The starting design is a nanobody of 120 residues, set against a SnoaL-like domain-containing protein from Phyllobacterium.

Target sequence: MPSNSPDVMSLERLARFGEDWRRHDLDACMHYFTDDAVYAASTGSGPGTIFAGRQAIQDELARIFQSLEAGSFKPGACCIAGDRGFALWSLDQRMPDGSIVTFEGIDVFAFRGNFLTLKDSYRKAFA

Starting nanobody: QVQLQESGGGLVQAGGSLRLSCAASGSTSNILSMGWYRQAPGKEREFVAGINRGGGTNYADSVKGRFTISRDNDTVYLQMNSLKPEDTAVYYCAALVRLSPLPGDFSIYWGQGTQVTVSS

Computed backbone of the complex, before any changes:
Amino acid sequence: MPSNSPDVMSLERLARFGEDWRRHDLDACMHYFTDDAVYAASTGSGPGTIFAGRQAIQDELARIFQSLEAGSFKPGACCIAGDRGFALWSLDQRMPDGSIVTFEGIDVFAFRGNFLTLKDSYRKAFA
Amino acid sequence: QVQLQESGGGLVQAGGSLRLSCAASGSTSNILSMGWYRQAPGKEREFVAGINRGGGTNYADSVKGRFTISRDNDTVYLQMNSLKPEDTAVYYCAALVRLSPLPGDFSIYWGQGTQVTVSS
Repeated sequence: MPSNSPDVMSLERLARFGEDWRRHDLDACMHYFTDDAVYAASTGSGPGTIFAGRQAIQDELARIFQSLEAGSFKPGACCIAGDRGFALWSLDQRMPDGSIVTFEGIDVFAFRGNFLTLKDSYRKAFA
Repeated sequence: QVQLQESGGGLVQAGGSLRLSCAASGSTSNILSMGWYRQAPGKEREFVAGINRGGGTNYADSVKGRFTISRDNDTVYLQMNSLKPEDTAVYYCAALVRLSPLPGDFSIYWGQGTQVTVSS
């Protein structure tokens, strides 16, 4: 377990998670989640669709990676404070006419050791 | 809702031509733009060509000069000339649809896809 301490999340490991997401590496991404992890999406039903547990998360990540171009997700600055953290991001989504719309957002995390138990995603709205 | 139906795919010799059509039905007055994507086996879906409501067009570099996108009402066409084996893929129509007057309230709808196979 690569970290300064195997019992805590490191900035290097969290940045690697962002890069694995950018590359659409589903198998790598899934190794960061606990079995009981929750992914609260920035889109979908209500204030965002909730995916609970590894299988639901894996199914949703597969859908996301199929629907977006690899490299369109751009991980940004990370911060860790104890068993919580966040990562800024942008997403350059290509529209049907070929133009690109840029979304900006933030993932708020909870960790158990060096694994993710919560990925709570938010994106800035257009207004 | 908007539904998209592609047609015009098939098998063609290298150097040949095909014309794809995508007919939109349903709440089509809210369509802001339409376009074509393609996905070859083992590859990610990639943008091919698109057209916005004002008639502005965009093309992937790999198809510029060979492919032409056009629109007649709610039907979008992709004229594909000088086809190469590398153009072999399932071609998908996509439409950007405004869901309400609120800014940013839109969705992308996809067709079922049509196979284009270019033999050498």

Every structure and outcome here is a computed prediction, not a laboratory measurement. Residues are numbered sequentially along each chain, without an antibody numbering scheme.

The nanobody gathers around the target's R94 to G98. Binder S33 in CDR1 and N52 in CDR2 lie against target D97, whose backbone hydrogen-bonds to binder N58. In CDR3, A94, L96 and I108 meet target P96, L96 and F106 meet target M95, and P103 reaches target F126 and A127.

The framework joins in. Its F47 rests on target R94, D97 and G98, and its Y37 hydrogen-bonds to the backbone of target R94 and M95. Binder Q39 bonds to target Q66, and binder E44 to target H24 and the backbone of A70.

Each round makes one mutation in the template, the best binder so far.

## Round 1: I108L

Can you tell whether I108L, in CDR3, damages the interface?

Result: Yes, predicted binding suffers.

Both isoleucine and leucine pack against target P96, so the contacts alone do not explain the loss. The two are equal in size but branch at different carbons, and isoleucine's shape may fit better. The template keeps I108.

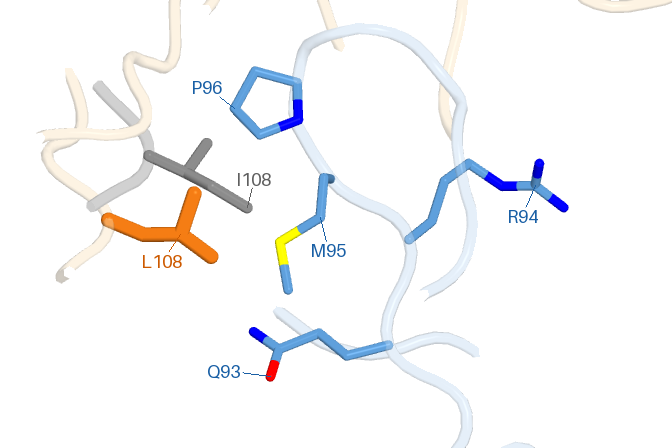
I108L beside target Q93, R94, M95 and P96, with the old side chain gray, the new one orange and target residues blue. Here and below, any dashes link polar atoms that lie close in one sampled model; the text follows the consensus of the predictions, so the two can differ.

## Round 2: N52S

Does N52S, in CDR2, give better affinity than the template has?

Result: No, predicted affinity is about equal.

Serine touches target D97 just as asparagine does, which suggests that a smaller polar side chain can fill this role. Elsewhere, the hydrogen bond from binder Q39 to target Q66 disappears at no evident cost. With no clear gain, N52 stays.

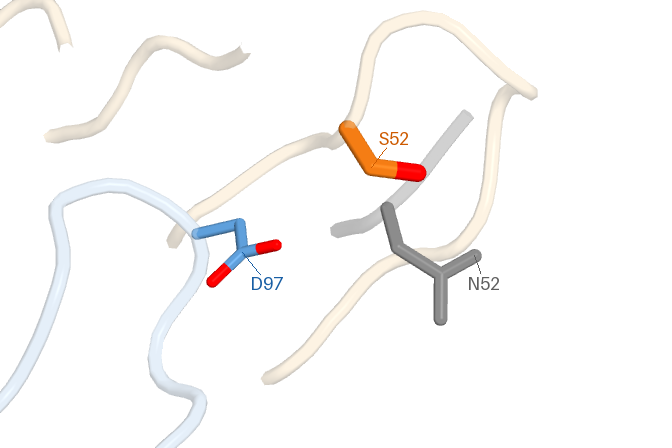
N52S beside target D97.

## Round 3: S33T

Suppose S33T were present in CDR1. Would the nanobody become a poorer binder?

Result: Yes, it is predicted to be a poorer one.

Serine sits against target D97, while the threonine variant cannot be placed reliably on the target. Threonine keeps the hydroxyl but adds a methyl group, perhaps more than this spot can hold. S33 is retained.

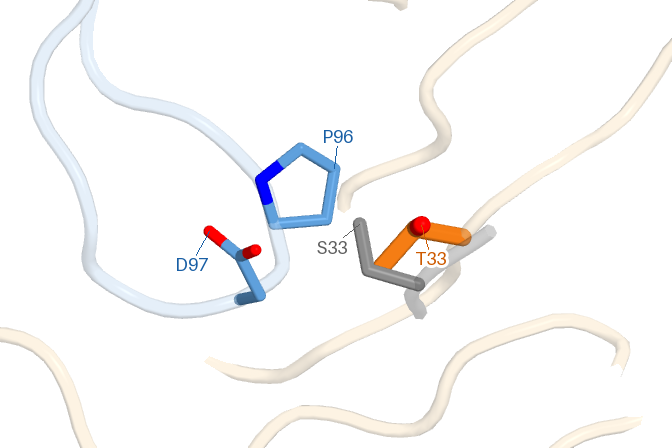
S33T near target P96 and D97.

## Round 4: G50A

Does G50A, in CDR2, harm the interface?

Result: Yes, binding is expected to suffer greatly.

The glycine only grazes target P96 and D97, yet with alanine no dependable binding arrangement emerges. A residue with little contact can still matter: lacking a side chain, glycine may leave the room this target loop needs. The mutation is dropped.

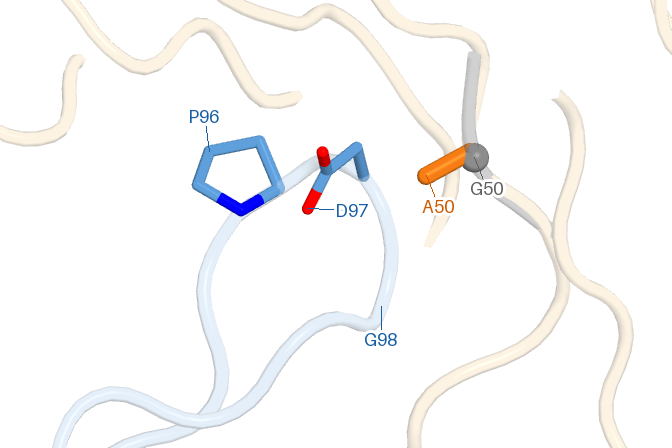
G50A laid onto the template's pose, near target P96, D97 and G98.

## Round 5: N52V

Does N52V improve on the template's affinity?

Result: No, predicted affinity is far poorer.

Asparagine's contact with target D97 gives way to a complex too uncertain to interpret. Since serine is tolerated here, the amide itself seems dispensable. Valine is nonpolar and branches next to the backbone, and either trait could sit badly beside a charged aspartate. N52 remains.

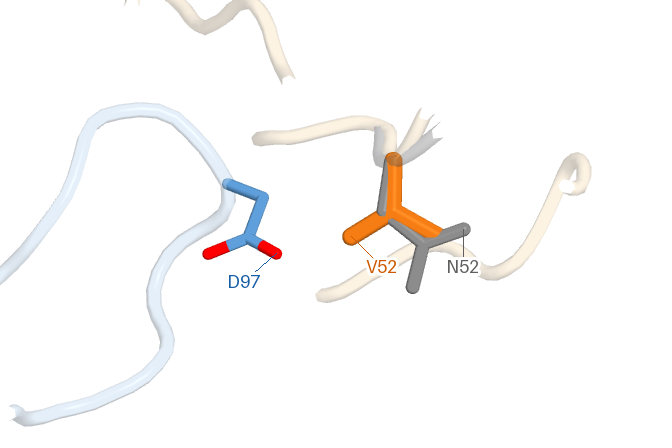
N52V laid onto the template's pose, beside target D97.

## Round 6: L102Y

With L102Y in CDR3, would the nanobody bind less well?

Result: No, it is predicted to bind better.

Leucine has no consistent contact with the target. Tyrosine packs against target G44 and hydrogen-bonds to the backbone of target G46. Glycines leave their backbone exposed, which plausibly suits a flat ring with a polar tip.

Other contacts change too. Binder S107 gains a hydrogen bond to target R63, while binder I108 gains a backbone bond to target S67 and touches target Q93. Lost are the bonds from binder Q39 to target Q66 and from binder E44 to target A70, along with binder P103's contact with target A127. The benefit may therefore come partly from this wider adjustment. The L102Y design becomes the template.

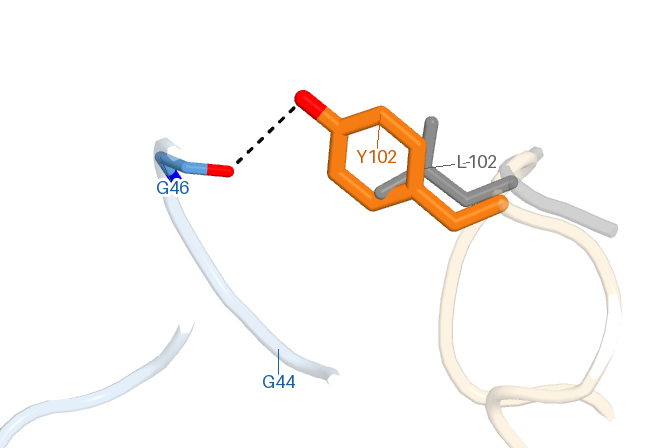
L102Y with target G44 and G46, the old binder laid onto the new pose.

## Round 7: I108L

Can you tell whether I108L damages the interface now that Y102 is present?

Result: Yes, predicted binding suffers badly.

In this template, isoleucine packs against target S67, Q93 and P96, and its backbone bonds to S67. The leucine variant finds no convincing position on the target. Leucine has now lost ground in two backgrounds, suggesting that shape matters here beyond hydrophobicity. I108 stays.

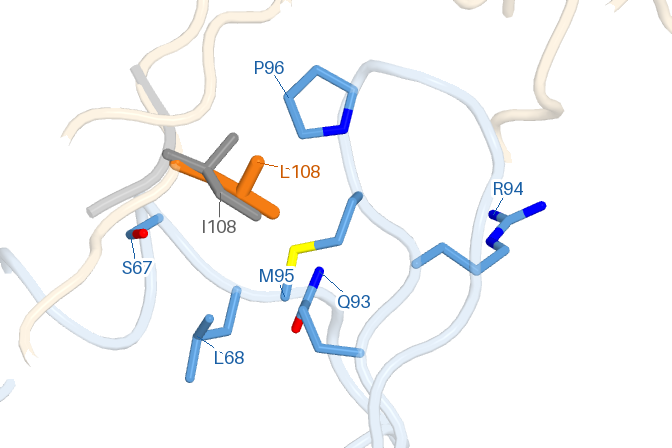
I108L laid onto the template's pose, among target S67, L68 and Q93 to P96.

## Round 8: G50H

Does G50H raise affinity above the template's?

Result: No, computed affinity falls sharply.

Where glycine lightly brushes target P96 and D97, histidine leaves the docking uncertain. Its ring could offer hydrogen bonds, but probably cannot fit where even alanine's methyl group is costly. The template is unchanged.

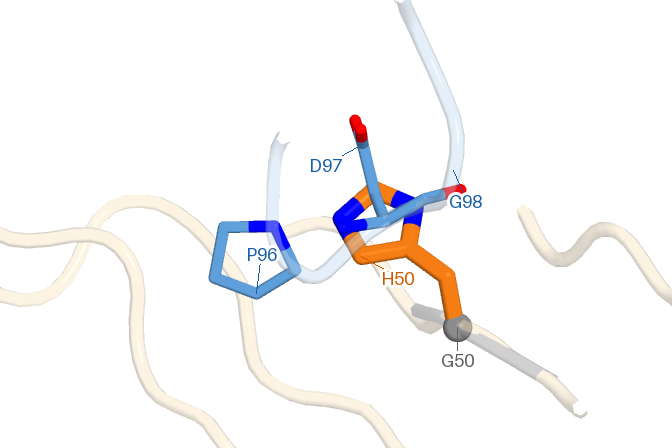
G50H laid onto the template's pose, near target P96, D97 and G98.

## Round 9: G50A

Suppose G50A were added alongside Y102. Would this make a poorer binder?

Result: Yes, a much poorer one is predicted.

Glycine's faint contact with target P96 and D97 is again replaced by an unresolved complex. The improvement in CDR3 apparently does nothing to relax the demands on this CDR2 position, so G50 is kept.

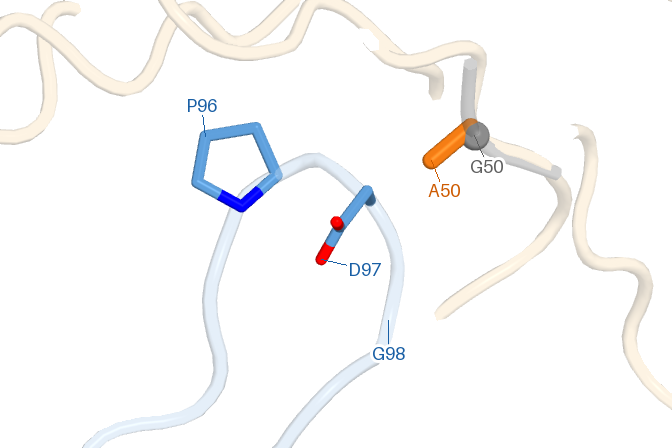
G50A with target P96, D97 and G98, the variant laid onto the template's pose.

## Round 10: F106L

Does F106L, in CDR3, hurt the interface?

Result: Yes, binding likely suffers severely.

The phenylalanine lies against target M95 and F103, a hydrophobic pair well suited to an aromatic ring. With leucine, no trustworthy pose is found. Leucine is also nonpolar but lacks the broad, flat face that probably holds this patch. F106 remains.

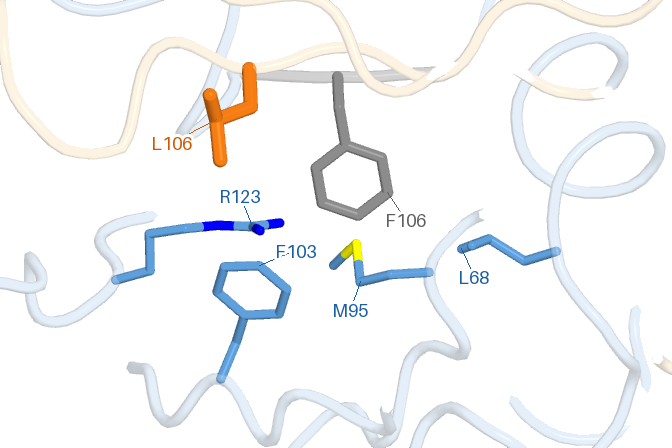
F106L near target L68, M95, F103 and R123.

## Round 11: F106D

Does F106D give better affinity than the template has?

Result: No, predicted affinity is poorer.

Aspartate gives up the packing on target M95 and F103 and makes no stable contact of its own. The binder shifts, losing the bond from its S107 to target R63 and the contacts of its I108 with target S67 and Q93. Binder Q39 regains target Q66, and binder P103 regains target A127.

Both replacements at 106 point to a need for the ring, though the contacts do not explain why aspartate costs less than leucine. The template keeps F106.

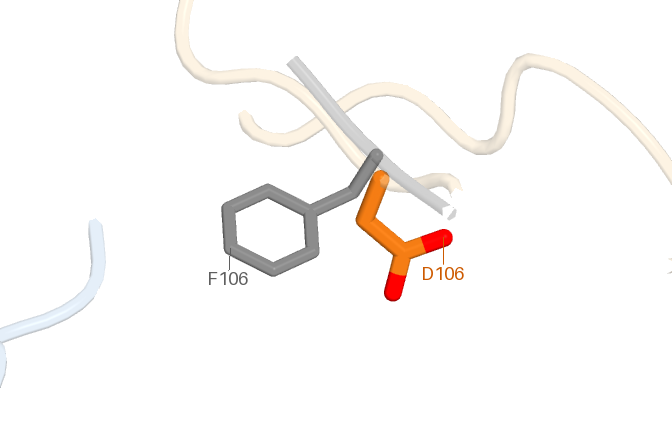
F106D with the old binder laid onto the new pose and no target residue close enough to be drawn.

## Round 12: S107Y

Would S107Y, in CDR3, leave the nanobody a poorer binder?

Result: No, it is predicted to be a far better one.

Serine hydrogen-bonds to R63 and S67 on a target helix. Tyrosine packs against both and bonds to the backbone of R63, while neighbouring binder F106 gains contact with target Q93. A ring can cover much more of the helix while still carrying a hydroxyl, which likely explains the gain. Y107 joins Y102 in the template.

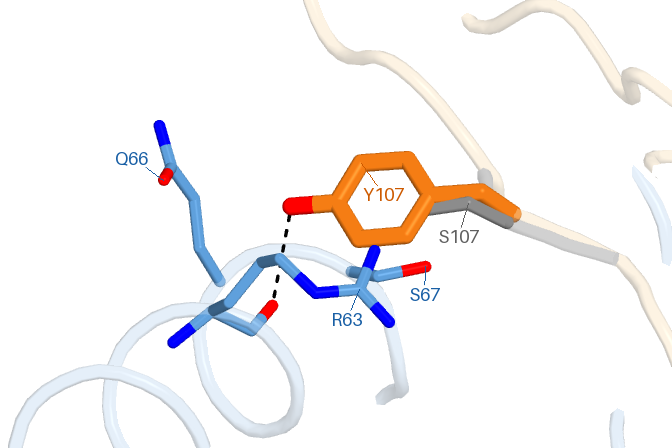
S107Y beside target R63, Q66 and S67.

## Round 13: Y107A

Can you tell whether Y107A damages the interface?

Result: Yes, modelled binding suffers heavily.

Alanine loses the packing on target R63 and S67 and the bond to the R63 backbone, with nothing lasting in their place. Binder G104 also loses its backbone bond to target R123, binder D105 leaves target T43, and binder F106 leaves target L68. The tyrosine seems to steady this whole stretch of CDR3, and it stays.

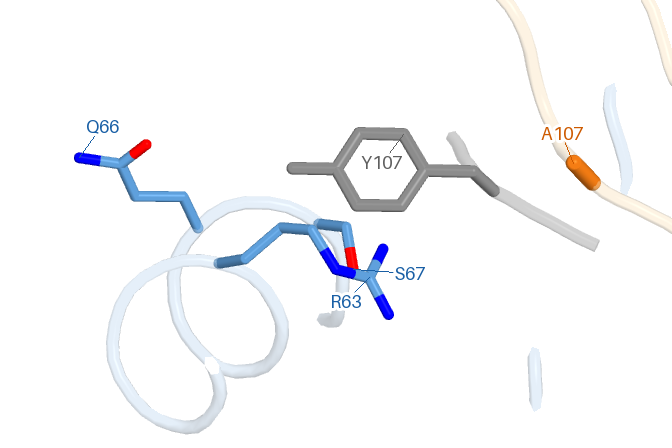
Y107A beside target R63, Q66 and S67.

## Round 14: Y107F

Does Y107F bring better affinity than the template's?

Result: No, poorer affinity is predicted.

Phenylalanine still packs on target R63 and S67, but without a hydroxyl it lacks the bond to the R63 backbone. Binder F106 also loses contact with target Q93. The drop is smaller than with alanine, suggesting that ring and hydroxyl each contribute. Y107 is retained.

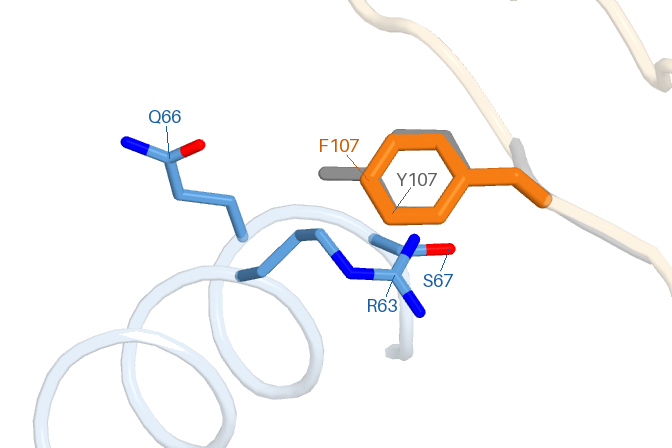
Y107F beside target R63, Q66 and S67.

## Round 15: D105Y

Suppose D105Y were present in CDR3. Would binding weaken?

Result: Yes, it is predicted to weaken greatly.

Aspartate rests against target T43, whereas the tyrosine variant has no well-defined placement. The ring may crowd this target loop, or the aspartate may help shape CDR3; one substitution cannot separate these ideas. D105 stays.

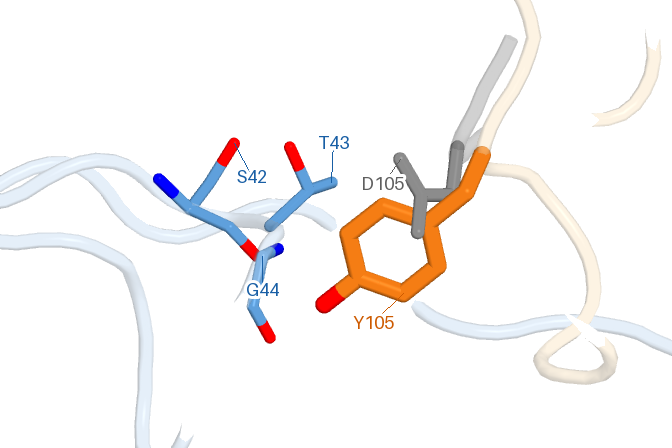
D105Y laid onto the template's pose, near target S42, T43 and G44.

## Round 16: G50Q

Does G50Q impair the interface?

Result: Yes, predicted binding is far worse.

Glycine's slight touch on target P96 and D97 is once more exchanged for an unreliable pose. Glutamine is flexible and polar, yet fares poorly like alanine and histidine. The common cause may be lack of space, or a backbone shape that favors glycine. The template keeps G50.

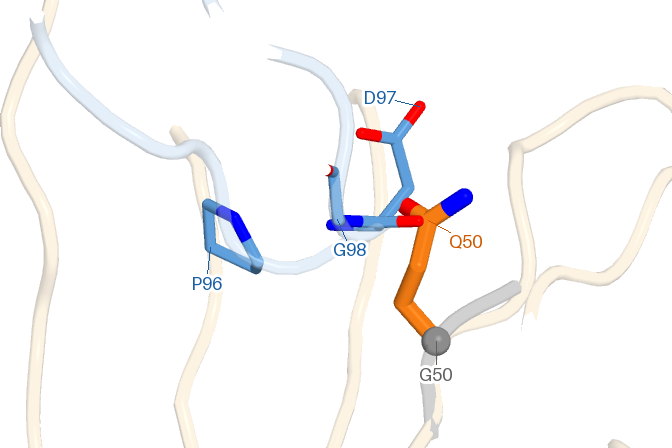
G50Q laid onto the template's pose, near target P96, D97 and G98.

## What the predictions favor

The best design carries L102Y and S107Y. It is predicted to bind far better than the starting nanobody, and its interface is modelled with confidence.

Final nanobody: QVQLQESGGGLVQAGGSLRLSCAASGSTSNILSMGWYRQAPGKEREFVAGINRGGGTNYADSVKGRFTISRDNDTVYLQMNSLKPEDTAVYYCAALVRLSPYPGDFYIYWGQGTQVTVSS

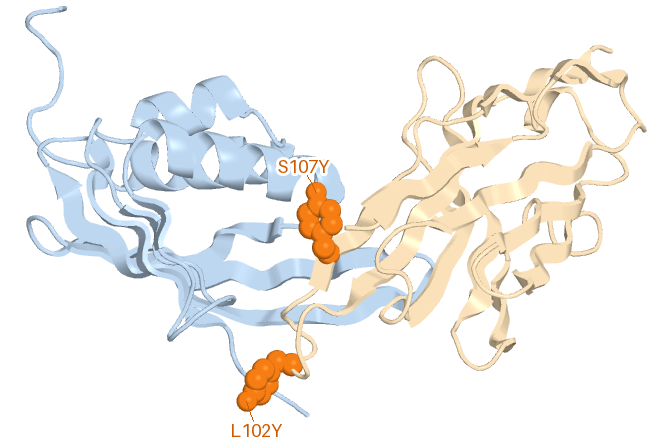
The whole final complex, with the target pale blue, the binder pale orange and side chains that differ from the start as orange spheres.

Around target R94 to G98, the predictions favor a close fit with small CDR1 and CDR2 residues: serine at binder position 33, glycine at 50, and asparagine or serine at 52. Binder Y37, F47, N58, A94 and L96 also hold this segment, though their preferences are untested.

Elsewhere they favor aromatic and precisely shaped side chains in CDR3. Binder F106 covers target L68, Q93, M95 and F103, and binder I108 meets target Q93 and P96. The target helix at R63 and S67 is best served by tyrosine at 107, supplying both ring and hydroxyl, with hydrogen bonds to S67 from binder W110 and the I108 backbone. Tyrosine is preferred to leucine at 102, although its own contacts are not among those identified in the final complex. Aspartate is preferred to tyrosine at 105, beside target T43.

The changes to avoid, on these predictions, are adding a side chain at binder position 50, branching next to the backbone at 33 or 52, removing the ring at 106 or 107, adding bulk at 105, and treating leucine as a substitute for isoleucine at 108.